Side-chain substitutions in a nanobody against a four helix bundle protein

The target is a four helix bundle protein, or possibly one domain of it: MKNDNVVQIKSYAFAVRIIKVFKFLSEQKKEFILSKQLLRCGTSIGVNIEKAIGGQSGKDFFAKLTISYKEARETHYWIRLLKDTNYLSVDEADSLLKDVEELL

The starting binder is a nanobody (VHH): EVQLVESGGGLVQAGGSLRLSCAASGFTVILYIMYWYRQAPGKQRVVVASIGLDGSIDYSNSVKGRFTISRDNAKNTVYLQMNSLKPEDTAVYYCARTKNLISRDDLHWGQGTQVTVSS

Backbone model:
């Protein structure tokens, strides 16, 4: 009952937003390669939090949280690239970066 | 540069209707939660309606059944159709956008448009 519910809710909300960003990049910007990477790692943050909560041991719990953290770092990287190549506006990218930083 | 420009406000008699528009620039509305807020004289700004990324919609109890929020993604514009207006709906109406999705405690605000409902 600690903060696990909060991080589940936040990571799920972020995953929904990432799916919408993927659709925007692919459909309107015709960017299909970086956007797929963003989709994979951005949604994996929440997937690994779910796996951590459902894990059978403390070691499995921390291993899944470590994976989630690595996916968040990778997501942060892809968002920065999309910003610097003008596929996302500065405002859009900074908004997404603030979201992922809340999950680190 | 993020801009939210509200229009469509005015003076209307009770029972009438108005349609507010919020033209957004500098961002894509479908990537954010969009809100309509209102501020009655001497009162705090309060949420009236919201439309989420997936199109999910929520209304305050005071406007449910009378107001309709909608979004035109091609025009990058959010609307508030206000029907059966009452004098207590008199307020400045603001379009707002989340700054980021997770925290939701900071908003970008438009300038507002005045709606006055006379009896």
């Amino acid at each position: 009952m600690k903060n696990d519910n909060v991080v589940q809710i936040k990571s799920y909300a972020f995953a929904v937003r990432i799916i919408k960003v993927f659709k925007f990049l692919s459909e309107q910007k015709k960017e299909f390669i970086l956007s797929k990477q963003l989709l994979r790692c951005g949604t994996s943050i929440g997937v690994n939090i779910e796996k951590a909560i459902g894990g059978q041991s403390g070691k499995d719990f921390f291993a899944k949280l470590t994976i989630s953290y690595k996916e968040a770092r990778e997501t942060h990287y892809w968002i920065r690239l999309l910003k610097d190549t003008n596929y996302l506006s500065v405002d859009e990218a900074d908004s997404l970066l603030k979201d992922v930083e809340e999950l680190l | 540069e993020v801009q939210l420009v509200e229009s469509g406000g005015g003076l209307v008699q009770a029972g009438g209707s108005l349609r507010l528009s919020c033209a957004a620039s500098g961002f894509t509305v479908i990537l954010y939660i969009m809100y309509w807020y209102r501020q009655a004289p001497g009162k705090q700004r309060v949420v009236v309606a919201s439309i989420g990324l997936d199109g999910s919609i929520d209304y305050s109890n005071s406007v449910k059944g009378r107001f309709t929020i909608s979004r035109d993604n091609a025009k990058n514009t959010v609307y508030l159709q206000m029907n059966s207006l009452k004098p207590e709906d008199t307020a400045v109406y603001y379009c707002a956008r989340t700054k980021n999705l997770i925290s939701r405690d900071d908003l970008h605000w438009g300038q507002g448009t005045q709606v006055t409902v006379s009896s």

The site is almost entirely helical. One stretch of the target mixes basic Lys10, Arg17 and Lys20 with nonpolar Ala13, Phe14, Val16, Val21 and Phe24. A second is largely acidic, with Asp91, Glu92, Asp99 and Glu102 alongside Ser95, Lys98, Leu103 and the loop residue Ser89.

Structures and outcomes alike come from computer prediction, and none is measured at the bench. Residues are numbered sequentially along each chain, not by an antibody scheme. Each mutant is made from and compared with the working design, the best binder so far.

1. Gly26→Tyr/Ile30→Thr scores below the starting design. Both substitutions lie in CDR1, where one replaces a flexible glycine with a bulky ring and the other makes a nonpolar side chain smaller and more polar. Neither binder is placed on the target with confidence, so contacts cannot explain the difference.

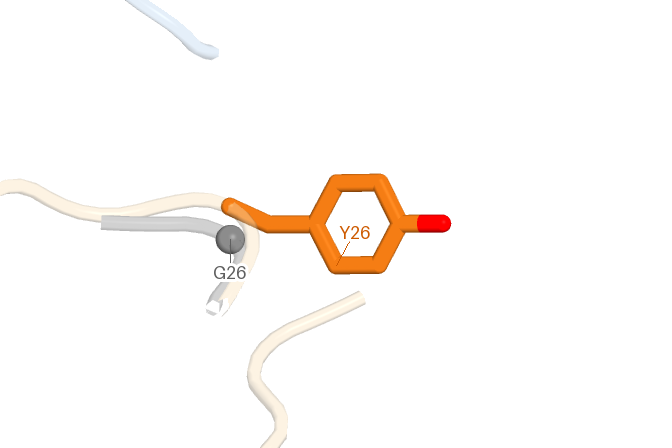
Gly26→Tyr, with no target residue near enough to draw; close-ups show the old side chain in gray, the new one in orange and target residues in blue. The close-ups each come from a single predicted structure, whose polar contacts are dashed; a bond that most other predictions lack is treated as absent in the text.

2. Tyr32→His/Asn100→Tyr underperforms the starting design in silico. CDR1 receives a smaller, more polar ring, and CDR3 trades an amide for an aromatic group. The binding geometry remains uncertain, and the starting sequence stays as the working design.

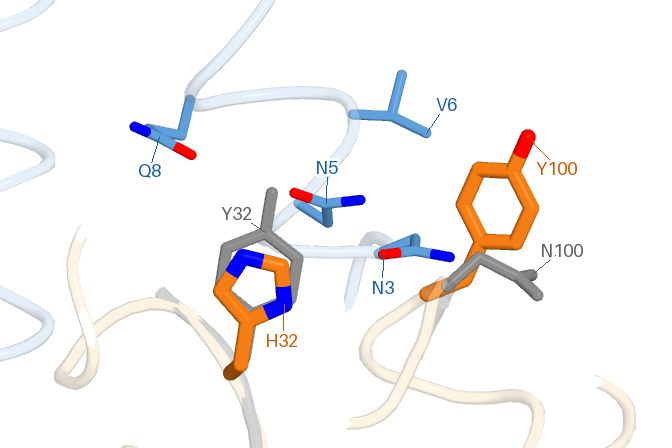
Tyr32→His/Asn100→Tyr with target Asn3, Asn5, Val6 and Gln8, the old binder overlaid on the new pose.

3. Tyr32→Phe is more likely to bind, by the model, and becomes the working design. The nanobody now has a credible placement, with Phe32 of CDR1 resting against target Glu92 and Ser95. Only a hydroxyl has been removed, which suggests that the ring suits this spot but a polar tip is crowded or costly to bury.

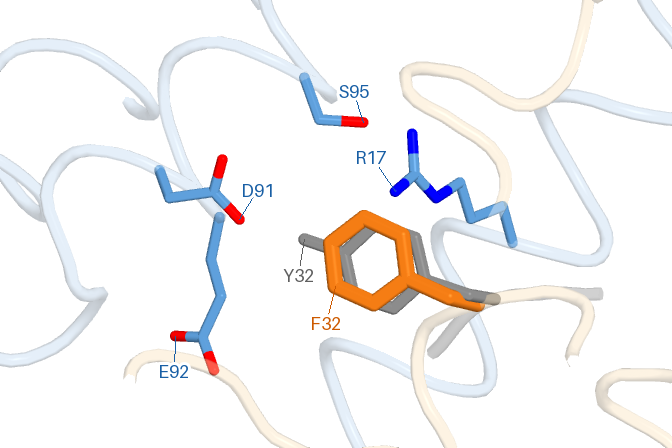
Tyr32→Phe beside target Arg17, Asp91, Glu92 and Ser95.

4. The calculation strongly disfavors Thr28→Tyr/Leu53→Asn. In the working design, Thr28 of CDR1 touches target Phe24 and makes both backbone and side-chain hydrogen bonds with target Glu92, while Leu53 of CDR2 lies against target Arg17 and Lys20. The mutant has no reliable placement. Tyrosine may be too long to reproduce threonine's bonding, and asparagine too polar for the hydrocarbon stems of the basic residues, but the two effects cannot be separated.

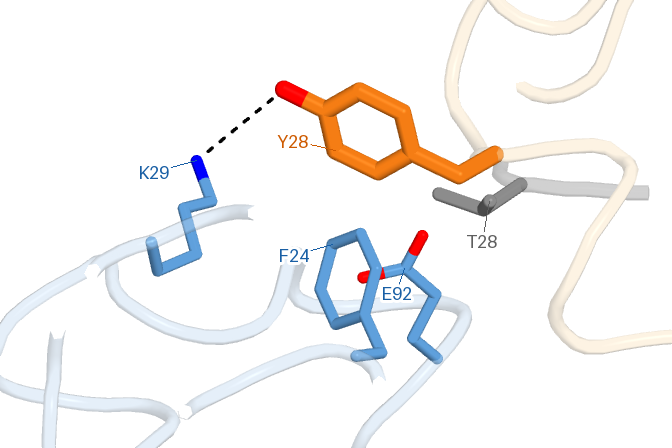
Thr28→Tyr with target Phe24, Lys29 and Glu92.

5. Gly26→Leu/Asn100→Met is predicted to bind more tightly, and both substitutions are carried forward. Binder position 26 keeps its backbone hydrogen bond to target Ser89. In CDR3, Asn100 touches target Ser95 and Lys98 and hydrogen-bonds to Asp99, whereas Met100 simply packs against Lys98 and Asp99. Nearby, binder Ile102 gains contact with target Ala13 and Phe14 as binder Leu101 leaves Ala13. Better nonpolar packing along CDR3 is a plausible cause, although neither substitution is tested alone.

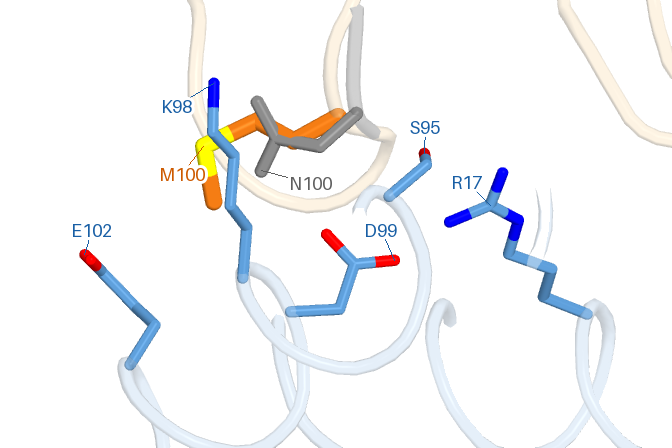
Asn100→Met among target Arg17, Ser95, Lys98, Asp99 and Glu102.

6. Leu53→Val/Ile102→Phe outperforms the working design in silico and replaces it. Val53 preserves the contacts with target Arg17 and Lys20. Phe102, like the isoleucine, meets target Lys10, Asp99, Glu102 and Leu103, but gives up Ala13, Phe14 and a backbone hydrogen bond to Asp99. Binder Leu31 shifts from target Glu92 to Lys20, and binder Leu101 regains target Ala13. Binder Met100 loses target Asp99, and binder Ser103 loses a hydrogen bond to target Glu102. The ring may fill its space better, but this mixed exchange singles out no cause.

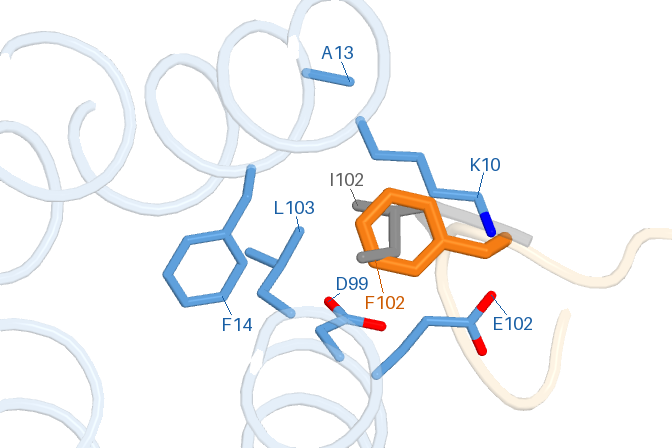
Ile102→Phe with target Lys10, Ala13, Phe14, Asp99, Glu102 and Leu103.

7. Phe32→Ile scores far below the working design. The ring that lies against target Glu92 and Ser95 is gone, and the complex is no longer predicted with confidence. Since isoleucine is also nonpolar, the position appears to need a flat aromatic shape as well as hydrophobicity.

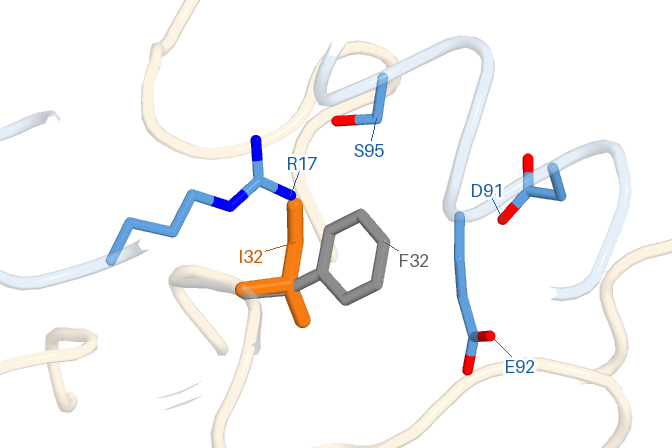
Phe32→Ile overlaid on the working design's pose, near target Arg17, Asp91, Glu92 and Ser95.

8. By the model, Thr28→Asn/Phe32→Leu is much less likely to bind. Both original residues contact target Glu92, and without them the nanobody's position is uncertain. Asparagine can form hydrogen bonds but lacks threonine's methyl group and branching, while leucine lacks a ring. Either change could be responsible.

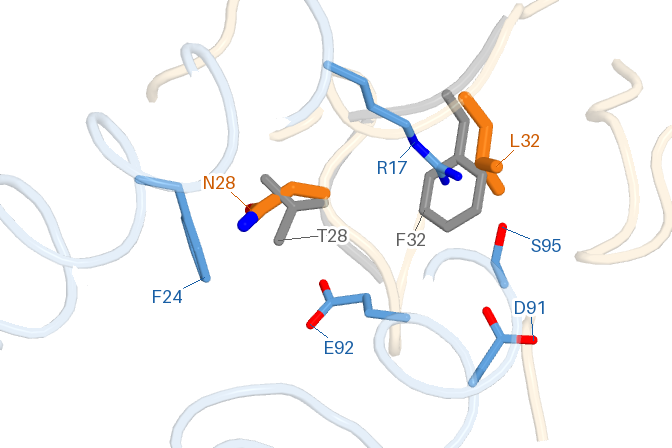
Thr28→Asn/Phe32→Leu overlaid on the working design's pose, with target Phe24, Glu92 and Ser95.

9. Leu101→Tyr/Phe102→Tyr is predicted to bind far more weakly. Binder position 101 keeps its contact with target Ala13 and its backbone hydrogen bond to Asp99, but loses Arg17. Tyr102 leaves target Asp99, Glu102 and Leu103, lying instead against Ile9, Lys10 and Ala13 and hydrogen-bonding to the Ile9 backbone. The adjacent tyrosines seem to draw this part of CDR3 away from the acidic stretch, even though binder Met100 now reaches target Glu102.

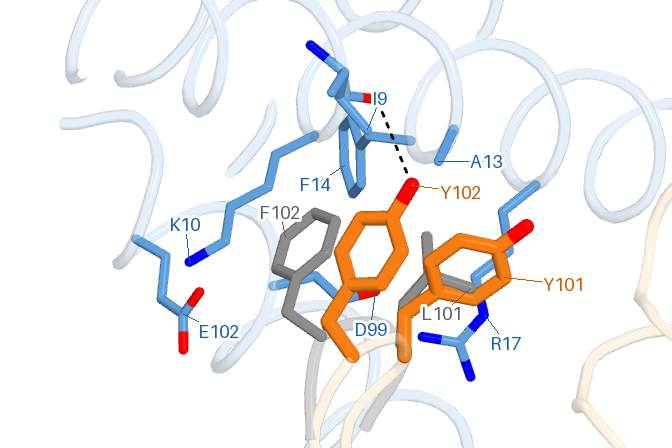
Leu101→Tyr/Phe102→Tyr with target Ile9, Lys10, Ala13, Arg17, Asp99 and Glu102.

10. Phe32→Val/Val53→Phe underperforms by a wide margin in silico, and no dependable arrangement of the chains emerges. Valine, like isoleucine, offers no ring to target Glu92 and Ser95, which could account for the loss by itself. Whether Phe53 also crowds target Arg17 and Lys20 is unresolved.

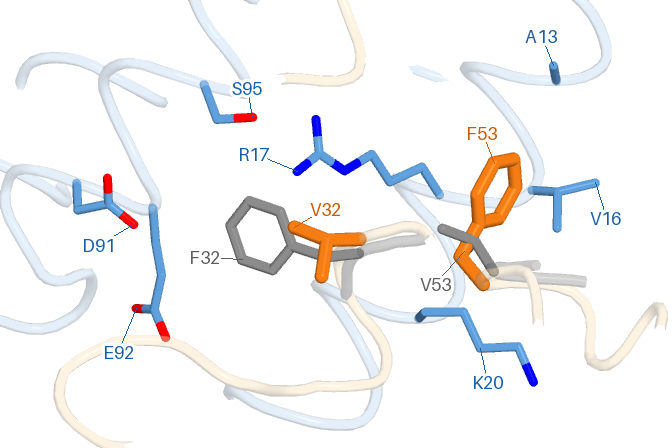
Phe32→Val/Val53→Phe overlaid on the working design's pose, with target Arg17, Lys20, Glu92 and Ser95.

11. Phe102→Tyr alone is disfavored by the calculation. The ring still meets target Lys10, Asp99 and Glu102, and a hydrogen bond forms to the Lys10 backbone, but contact with target Leu103 disappears. Binder Leu31 and Phe32 pick up target Glu92 and Arg17, respectively. These additions apparently do not repay the lost nonpolar contact. The drop is smaller than in mutant 9, implying that Tyr101 adds to the cost there.

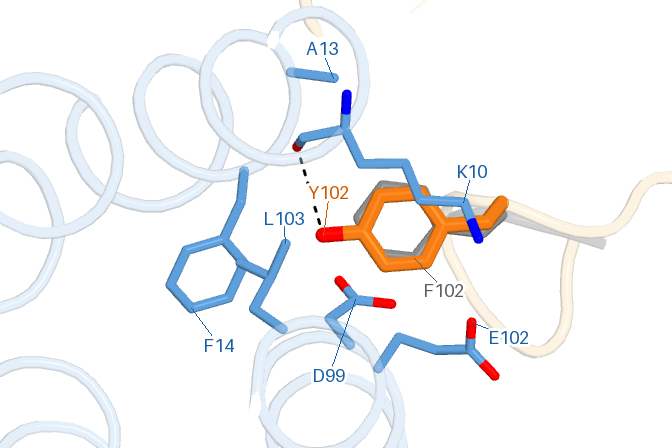
Phe102→Tyr beside target Lys10, Asp99, Glu102 and Leu103.

12. Met100→Gln/Phe102→Tyr scores below the working design. Gln100 stays against target Lys98 and adds a hydrogen bond to target Glu102, while Tyr102 makes the same contacts as in mutant 11. The extra bond does not rescue the tyrosine, perhaps because both partners can already bond to water.

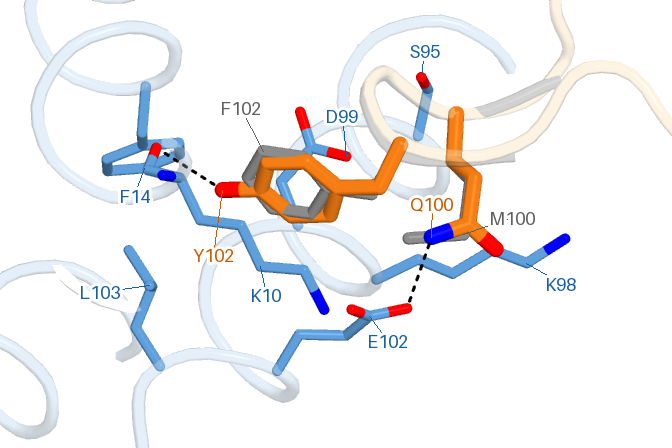
Met100→Gln/Phe102→Tyr with target Lys10, Lys98, Asp99, Glu102 and Leu103.

13. With Phe27→Met, the nanobody is predicted to bind more weakly. Either side chain only grazes target Asp91 and Glu92, so the contacts offer no explanation. The ring may help to hold CDR1 in shape.

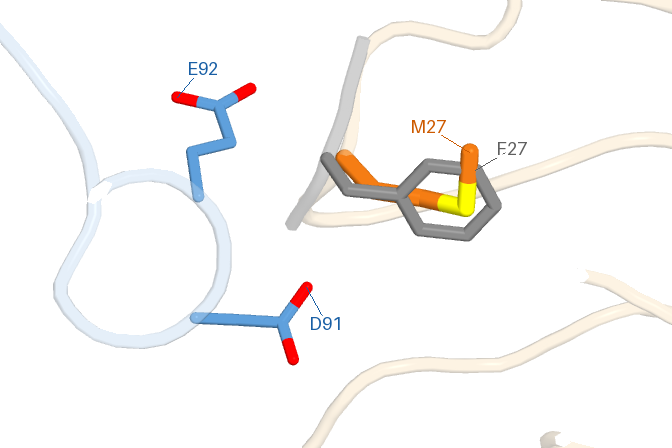
Phe27→Met near target Asp91 and Glu92.

14. Asp54→Trp/Lys99→Glu is heavily disfavored by the calculation and cannot be confidently placed. Asp54 of CDR2 sits at the fringe of the interface near target Val16, and Lys99 of CDR3 makes a backbone hydrogen bond to target Ser95. Tryptophan may be too bulky, the new glutamate may be repelled by the acidic stretch, or both.

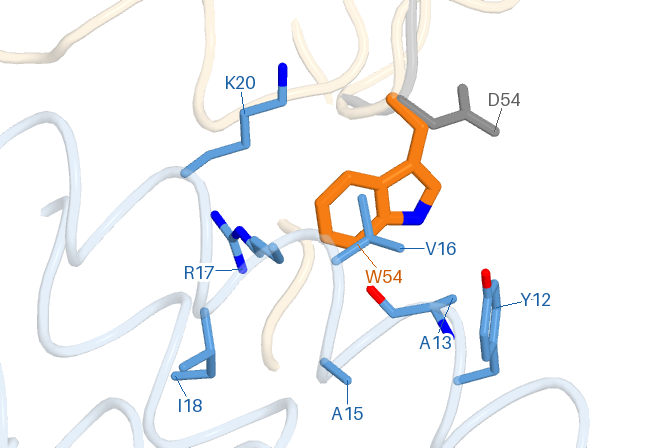
Asp54→Trp overlaid on the working design's pose, with target Tyr12, Ala13, Val16, Arg17 and Lys20.

15. Phe32→Glu/Phe102→Gly is far less likely to bind, by the model. Two interface rings vanish, along with any well-defined binding mode. Glutamate would put a negative charge beside target Glu92, and glycine leaves no side chain to meet target Lys10 and Leu103. Their separate costs are unknown.

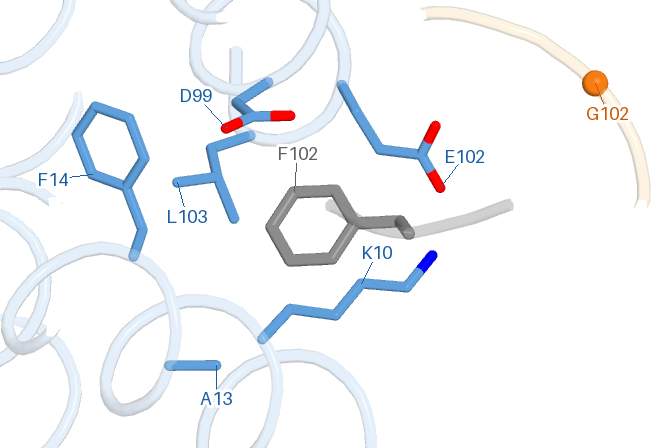
Phe102→Gly overlaid on the working design's pose, with target Lys10, Asp99, Glu102 and Leu103.

16. Leu26→Val/Leu31→Asn scores far below the working design, and its placement is unreliable. Binder Leu31 covers target Lys20, Val21 and Phe24 and makes a backbone hydrogen bond to Arg17. An amide is probably a poor match for this largely nonpolar patch. Valine could in principle keep the backbone bond from position 26 to target Ser89, but it may share in the loss.

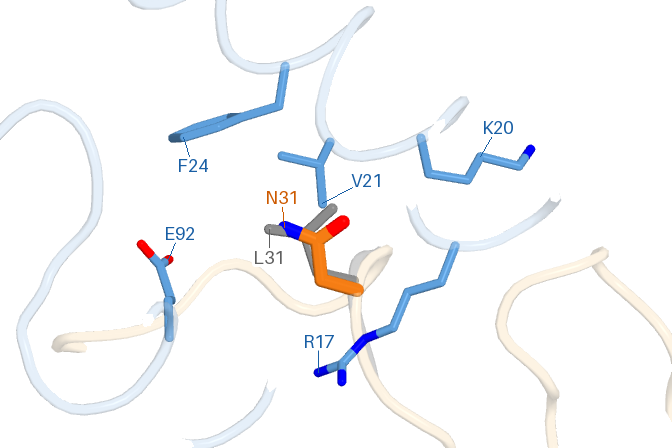
Leu31→Asn overlaid on the working design's pose, with target Arg17, Lys20, Val21 and Phe24.

17. Much weaker binding is predicted for Lys99→Asn/Phe102→Arg. Asn99 retains the backbone hydrogen bond to target Ser95, but Arg102 abandons all of phenylalanine's partners and touches only target Ile9. Binder Leu31, Met100 and Leu101 gain packing with target Glu92, Glu102 and Asp99, respectively, without making up the difference. Neighboring acids evidently do not guarantee that an arginine will form a salt bridge.

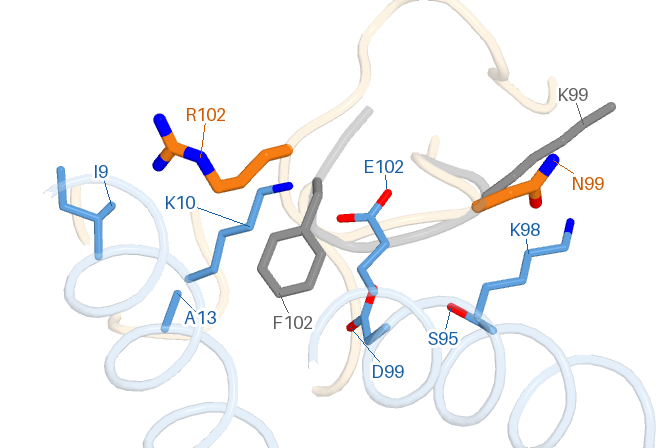
Lys99→Asn/Phe102→Arg with target Ile9, Lys10, Ser95, Asp99 and Glu102.

18. Lys99→Tyr underperforms in silico. The backbone hydrogen bond to target Ser95 survives and the ring adds contact with target Lys98, so lost contacts are not the explanation. Lysine's positive charge may complement the acidic stretch at a distance, an idea consistent with the glutamate and asparagine mutants at this position.

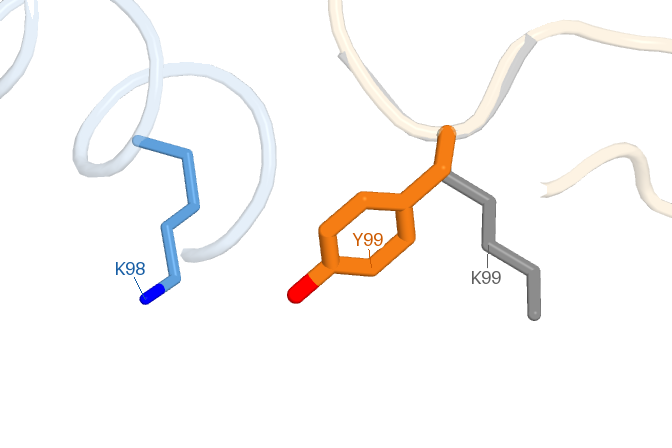
Lys99→Tyr beside target Lys98.

19. The calculation sharply disfavors Leu31→Asp/Arg97→Tyr and finds no convincing orientation for it. Aspartate would bring a charge to target Val21 and Phe24, while replacing Arg97 in CDR3 removes a salt bridge with target Asp91. Both are plausible penalties, and neither is isolated.

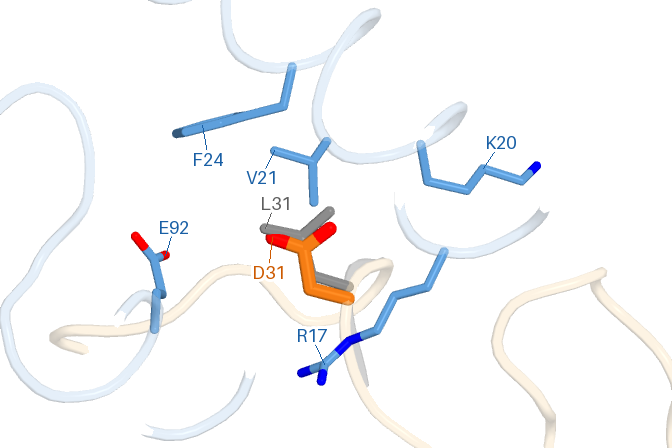
Leu31→Asp overlaid on the working design's pose, with target Lys20, Val21, Phe24 and Glu92.

The best design of the series is mutant 6: EVQLVESGGGLVQAGGSLRLSCAASLFTVILFIMYWYRQAPGKQRVVVASIGVDGSIDYSNSVKGRFTISRDNAKNTVYLQMNSLKPEDTAVYYCARTKMLFSRDDLHWGQGTQVTVSS

It carries Gly26→Leu/Tyr32→Phe/Leu53→Val/Asn100→Met/Ile102→Phe and scores far above the starting design. Its interface is predicted with moderate confidence.

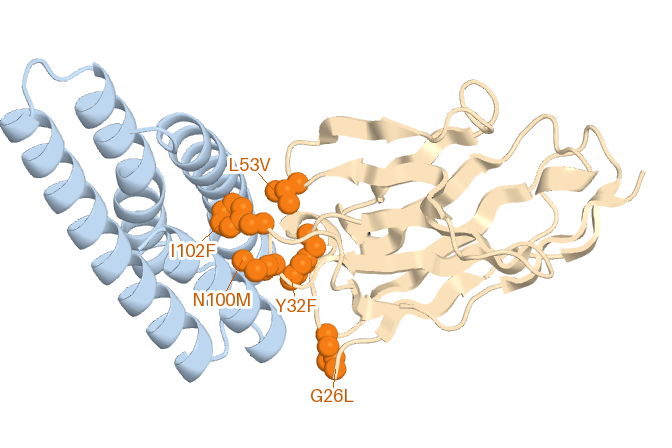
The whole final complex, with the target in pale blue, the binder in pale orange and side chains that differ from the start as orange spheres.

Against this target, the predictions favor nonpolar packing from CDR1 and CDR3, supported by well-placed polar bonds. In CDR1, the clearest preference is for Phe32 against target Glu92 and Ser95, where both tyrosine and isoleucine score lower. The favored design also has a nonpolar Leu31 on target Val21 and Phe24, a small hydrogen-bonding Thr28 at target Glu92, and an aromatic Phe27 at the edge of the site. CDR2 contributes a compact aliphatic residue, Val53, against target Arg17 and Lys20.

In CDR3, the predictions favor Phe102 reaching target Leu103, with Met100 on target Lys98 and Leu101 on target Ala13 and Arg17. Binder Arg97 pairs with target Asp91, and binder Lys99 keeps a positive charge near the acidic stretch. Backbone hydrogen bonds link binder positions 26, 31, 99 and 101 to target Ser89, Arg17, Ser95 and Asp99. Only binder positions 27, 32, 99 and 102 are tested singly, so the other preferences are more tentative.

The calculation argues against adding a hydroxyl to the binder's ring at 32 or 102, removing the ring at 27 or 32, and replacing Lys99. With less certainty, it argues against polar residues at 31, larger ones at 28, and glycine or arginine at 102. Although the site is rich in charged residues, a new hydrogen bond is not favored where it comes at the expense of nonpolar packing.